Engineer: The target is the outer membrane lipoprotein carrier protein LolA from Sulfurimonas.

Target sequence: MTTIIKFFLAITIFSLTLSAKELSIDTVIQNMIKAYGGEKNLERSSSYEQVWQIDRQTDGVKGRDNRKVILPYYLRTKLIYPEKTEIRVVIRDNGTKEFSGRKVQAKGPMLDAMKLQLMRLFTPLILKNRLKDITMITEKNQYILSLKNNSITSKYFVSKNSFLVDKVIGELKIGSMNMEFLTIYEDYKSANGVMMPHREIKYAGSVNTAIMTLKETKPIQSPNI

Starting minibinder: MSEQQKQIIIFIENVAEVLKGQSAKGYDLATKIASLLKNNELTPEIKKELIDDATELIPEVGAGDPDAVHILRTIIKHLQ

Computed backbone of the complex, before any changes:
Amino acid sequence: MTTIIKFFLAITIFSLTLSAKELSIDTVIQNMIKAYGGEKNLERSSSYEQVWQIDRQTDGVKGRDNRKVILPYYLRTKLIYPEKTEIRVVIRDNGTKEFSGRKVQAKGPMLDAMKLQLMRLFTPLILKNRLKDITMITEKNQYILSLKNNSITSKYFVSKNSFLVDKVIGELKIGSMNMEFLTIYEDYKSANGVMMPHREIKYAGSVNTAIMTLKETKPIQSPNI
Amino acid sequence: MSEQQKQIIIFIENVAEVLKGQSAKGYDLATKIASLLKNNELTPEIKKELIDDATELIPEVGAGDPDAVHILRTIIKHLQ
């Protein structure tokens, strides 16, 4: 092998390693933690209550979501519409849906779908603690972080410019069947030292189900279930 | 019956429980799908009719559980 060929081969290998000097998963998550407000602020805001205005896209009705979150294991949504109220609760491995006092226990795939709803309400701290369960795809303008938990996967689309999540795709697998849920995050603003989206656009498959606007968010000190 | 089919039936029956008292049409559709699947009676013609029925439920079911229509349509499309 001539000296010129060895030089071009070395340049090619070096160029490939320079081009492959993409951020590691851990570095992306650390940049996300910084962009969201830092580890201490994220810890203080791991439990919170929120009020959302809902524009229900299936029929144009307006409602409200009174949301309580205790990451990583608790989500309660109280959906208030003119005609009815629905309460959904996930606590670790238990899930219920309630309408007009009638409570339904979620089982199997429905419980998994409810746990997926909670998993999509991530923070970067949760991703840090689950690093071994994360895979990443690097694209031109974004990273795609996939967190898998048995039959459910949450895919976080992270902007290379801001290190904020622009959208989350949740996937539920039942054998070869796959179901998708999409949330688009917009209008990020700092609230209590943490960057939070003030607009959510929700899809169940191809159906736009809701556009939500954040009206109020408060951290919970010493949360109780 | 395969593990996949068992899990799909559990899913549909849970959807029916949620829709009971919220949507008579949704409840009837979910129980019909579960019955057809258990009896191995799902044909292409029935599947098309069920997809159309599930799509018509979007305004009604969206008031109670907007994901339920997506669940039903996904299951129908996946089965035969």

Analyst: Every structure and every change in binding here is computed, not measured.

Engineer: The binder's I71, in helix 4, rests against target M179. What's the binding outcome of I71F?

Analyst: No meaningful shift is predicted. The ring keeps M179 and also reaches target M110, so there seems to be room for it but little to gain. I71 stays.

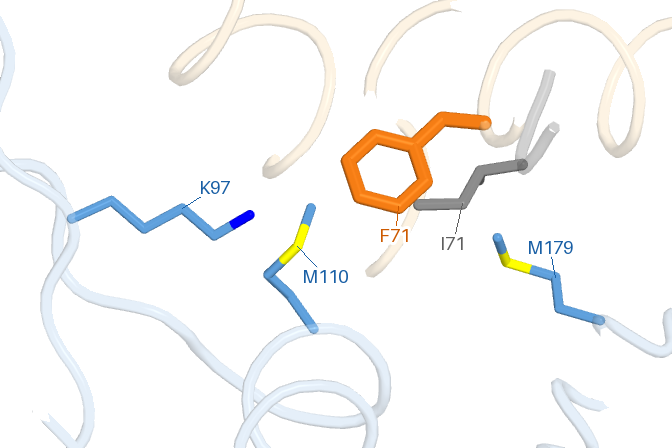
I71F, with the old side chain in gray, the new one in orange, and target K97, M110 and M179 in blue. Only one of the repeated predictions is pictured each time, with dashes for its possible hydrogen bonds; only those that persist from model to model count as bonds in the text.

Engineer: Binder H78, also in helix 4, hydrogen-bonds to target S176 and touches M177. Can you tell me whether H78W damages the interface?

Analyst: No, predicted binding benefits, and this becomes the running best. Tryptophan has the same partners, so the contacts alone don't explain the gain. Its broader ring may cover the nonpolar M177 better while still offering a hydrogen bond.

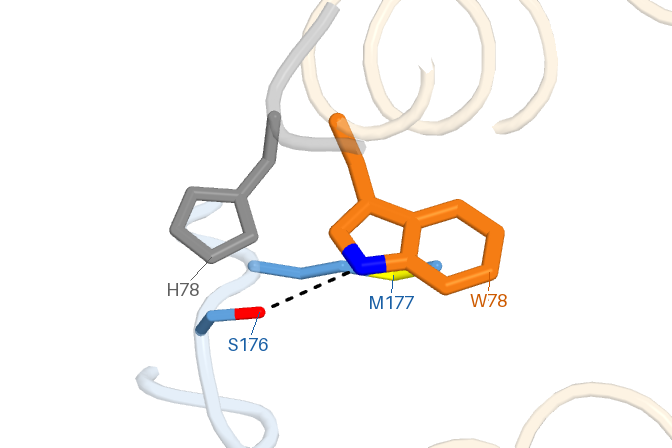
H78W beside target S176 and M177.

Engineer: Binder Q7, in helix 1, touches target P109, while loop residue K20 grazes target R102. Say what Q7I with K20M does to the interaction.

Analyst: Nothing notable; the modelled interaction holds, and neither is kept. I7 adds target I174, and M20 hydrogen-bonds to R102 through its backbone, which needs no particular side chain. Binder F11 loses target M110, possibly offsetting any gain.

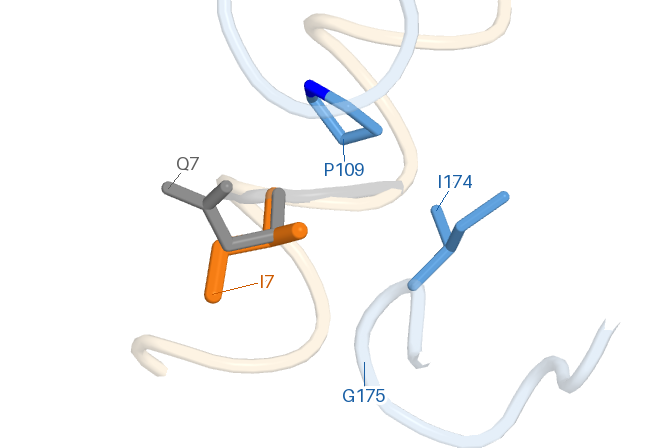
Q7I near target P109, I174 and G175.

Engineer: Binder I10, in helix 1, lies against target K107 and P109. Does I10L enhance binding?

Analyst: No, predicted binding is unaltered. Leucine keeps both and adds G108 between them. This target loop apparently accepts either nonpolar shape, and I10 remains.

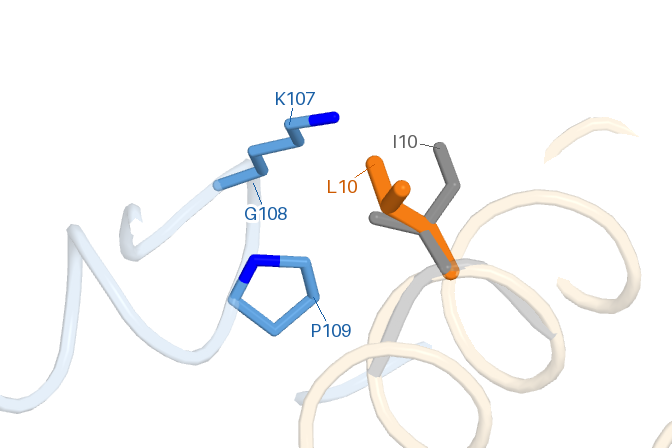
I10L along target K107, G108 and P109.

Engineer: Further along helix 1, binder E17 contacts target V104. Does E17V improve complementarity?

Analyst: No, computed binding worsens, so E17 stays. Valine still meets V104, and its backbone hydrogen-bonds to target R102, which doesn't account for a loss. Glutamate's charge may suit the nearby R102 and K107, and valine is also a poorer helix former.

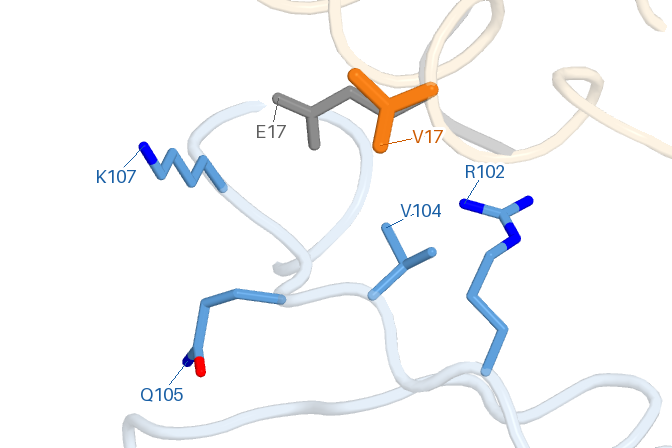
E17V with target R102, V104, Q105 and K107.

Engineer: Binder I8, in helix 1, sits against target I174 and G175, and E17 against V104. Assuming a variant with I8Q and E17F were built, would it beat the running best?

Analyst: Probably not; it is predicted to fall far short and is dropped. No reliable bound arrangement emerges, so there are no new contacts to read. A polar group at a nonpolar patch could be responsible, as could losing glutamate again, but the two can't be separated.

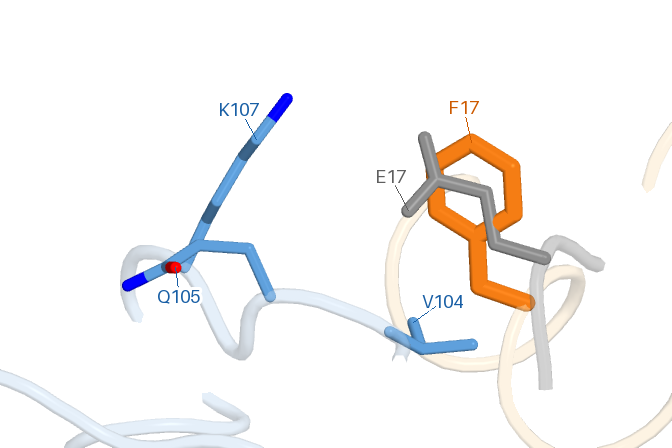
E17F laid onto the earlier design's pose, near target V104, Q105 and K107.

Engineer: Binder I12, in helix 1, touches target M177, and loop residue Q22 lies on target F99. What's the binding outcome of I12L with Q22E?

Analyst: The prediction hardly moves, so neither is adopted. E22 keeps F99 and hydrogen-bonds to target S100, but L12 has no lasting target contact, and binder D65 loses a salt bridge to target K84. Gains and losses may cancel.

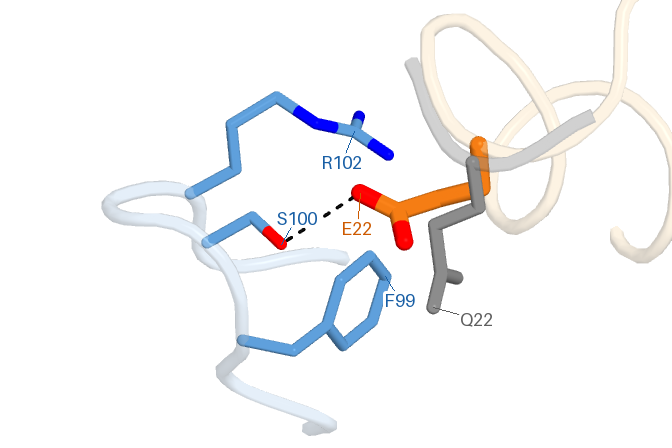
Q22E beside target F99, S100 and R102.

Engineer: Binder F11, in helix 1, nestles among target P109, M110, I174 and M177. Binder H70, in helix 4, touches target M179, F181 and A204 and hydrogen-bonds to the backbone of E180 and G205. Do F11Y and H70L together damage the interface?

Analyst: Yes, predicted binding suffers badly, with no dependable pose, and the candidate is discarded. Tyrosine would bring a hydroxyl into a greasy pocket, and leucine's side chain cannot make histidine's hydrogen bonds. Either or both could be the cause.

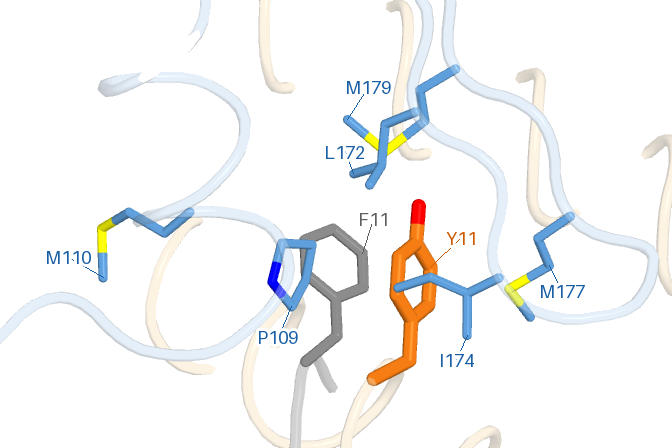
F11Y among target P109, M110, L172, I174, M177 and M179.

Engineer: Binder Q4, early in helix 1, touches target G175, and R73, in helix 4, just brushes target V207. Say what Q4N with R73Q does to the interaction.

Analyst: The predicted interaction holds level, so the running best stands. N4 keeps G175 and hydrogen-bonds to target S176, as Q4 does in the starting design. Q73 only skims target S206 and V207. Both sites seem tolerant of these polar swaps.

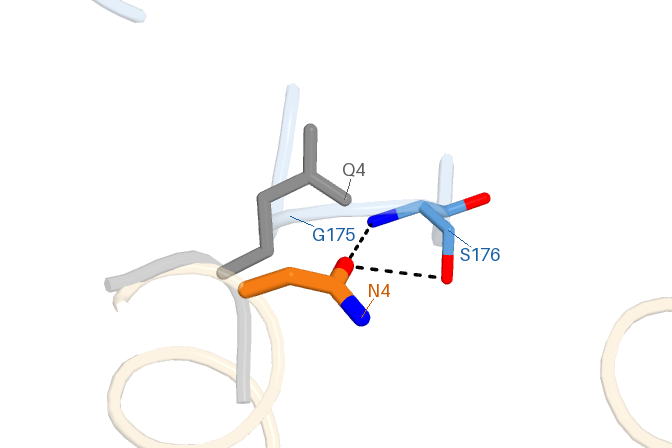
Q4N next to target G175 and S176.

Engineer: Binder W78 contacts target S176 and M177, with a hydrogen bond to the serine, and R73 has its faint contact with V207. Does R73K with W78H enhance binding?

Analyst: No, it reduces predicted binding, and W78 and R73 stay. Histidine keeps tryptophan's partners, while K73 makes no stable contact. Since H78W alone helps, undoing it is the likelier cause, though K73 may contribute.

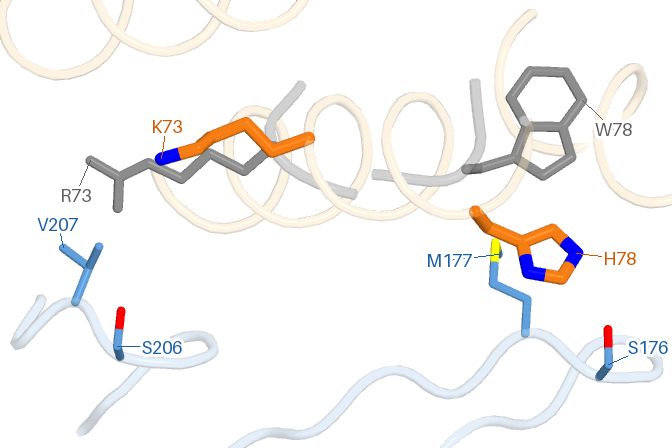
W78H and R73K with target S176, M177, S206 and V207.

Engineer: Binder D53, in helix 3, has no consistent target contact, and D67, in helix 4, forms a salt bridge with target R88. Does D53L with D67E improve complementarity?

Analyst: Yes, modelled binding improves, and both mutations join W78 in the running best. The longer E67 keeps the salt bridge and also lies against target F181, a plausible source of the gain. L53 stays off the target but might stabilize its helix, so neither can take sole credit.

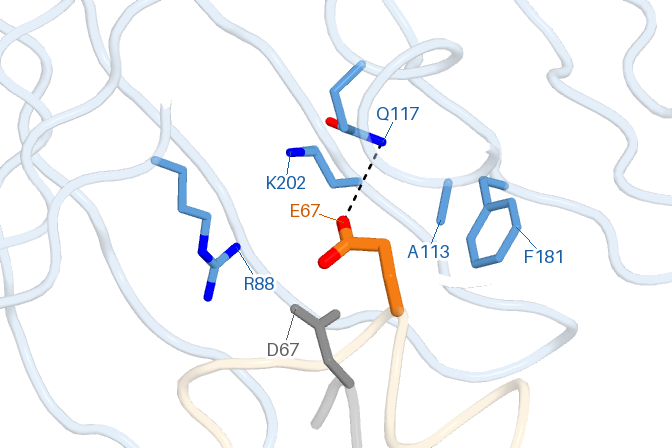
D67E among target R88, A113, Q117, F181 and K202.

Engineer: Binder Q7 now touches target I174, and E67 has R88 and F181. Assuming a variant with Q7V and E67L were built, would it beat the running best?

Analyst: Probably not; they're predicted to be even, so Q7 and E67 remain. V7 adds target P109. L67 gives up the salt bridge but contacts target A113, Q117 and F181. Extra packing may compensate for the lost charge pair.

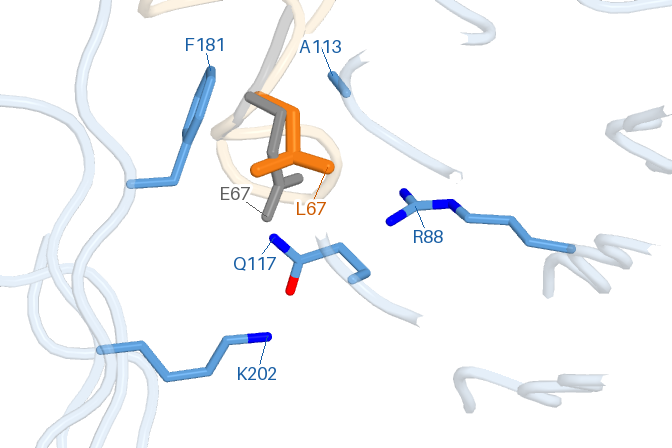
E67L with target R88, A113, Q117, F181 and K202.

Engineer: Binder I8 now rests on target M177, while Q22 hydrogen-bonds to target K84 and lies on F99. What's the binding outcome of I8T with Q22P?

Analyst: A large predicted reduction, and the pair is rejected. The binder shifts position. T8 keeps M177 and hydrogen-bonds to target S176, but P22 loses steady contact, and binder I10 leaves target K107. Proline may distort the loop. Both candidates with a polar residue at position 8 also fare very poorly, though each carries a second mutation.

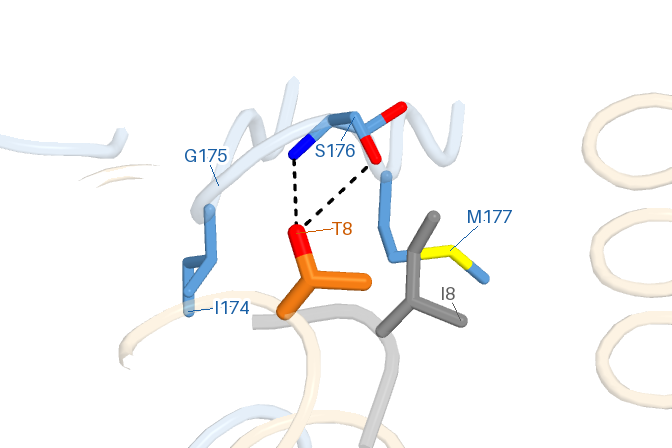
I8T, with the old binder laid onto the new pose, near target I174, G175, S176 and M177.

Engineer: Binder N14, in helix 1, hydrogen-bonds to the backbone of target Q105 and K107 and also touches A106 and M110. Can you tell me whether N14G damages the interface?

Analyst: No, binding is expected to hold, though N14 is retained. Glycine keeps only a faint touch on M110. Binder E17 gains a salt bridge to target R102, which may compensate, or the lost hydrogen bonds may be worth little more than bonds to water.

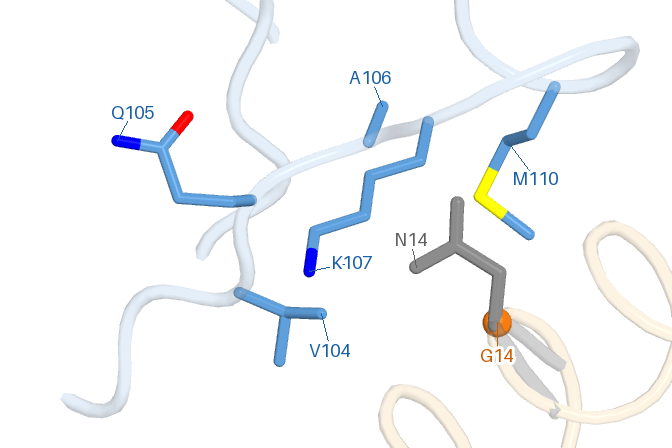
N14G facing target V104, Q105, A106, K107 and M110.

Engineer: Binder G64, in the loop before helix 4, hydrogen-bonds through its backbone to target R88. Say what G64S does to the interaction.

Analyst: Nothing notable is predicted, and G64 stays. Serine keeps that bond, touches target Y81 and hydrogen-bonds to K84. These polar contacts may only repay the cost of displacing water.

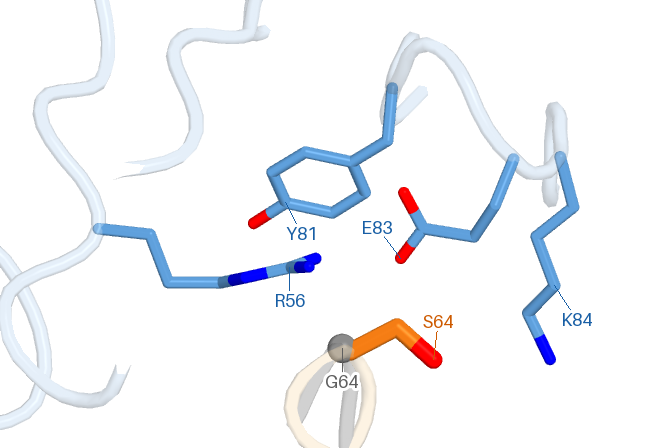
G64S near target R56, Y81, E83 and K84.

Engineer: Which design comes out best overall?

Analyst: The one carrying H78W, D53L and D67E. It has a confidently modelled interface and is predicted to bind far better than the start.

Its sequence: MSEQQKQIIIFIENVAEVLKGQSAKGYDLATKIASLLKNNELTPEIKKELIDLATELIPEVGAGDPEAVHILRTIIKWLQ

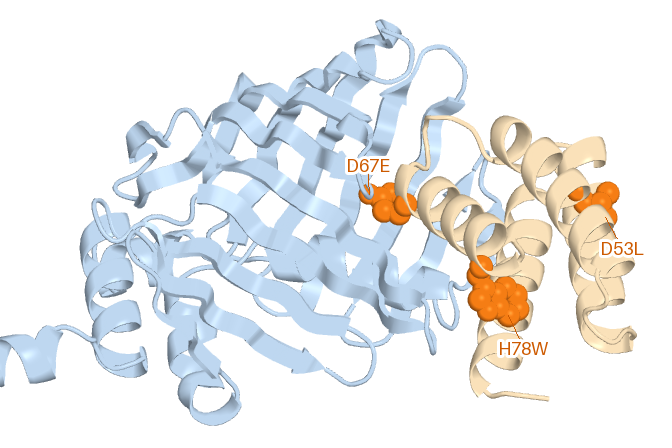
The whole final complex, with the target in pale blue, the binder in pale orange and side chains that differ from the start as orange spheres.

Engineer: What does this target want from a binder?

Analyst: The predictions favor nonpolar packing from helices 1 and 4. Binder I8, I75 and T74 gather around target M177, F11 meets P109 and M110, V18 meets V104 and M110, and I71 covers L172 and M179. Position 78, also against M177, does better with tryptophan than histidine, the clearest gain from a single mutation.

Around that core, they favor keeping glutamate at 17, near target R102, and histidine at 70, which reaches the target's backbone. Position 67 suits a side chain that reaches target F181: glutamate, adopted alongside L53, or apparently leucine. The swaps at 4, 7, 10, 14, 64 and 71 change little, so extra contacts don't guarantee tighter predicted binding.

The predictions argue against valine at 17. They also suggest avoiding polar residues at 8, tyrosine at 11, phenylalanine at 17, proline at 22 and leucine at 70, although each of those appears only alongside another mutation.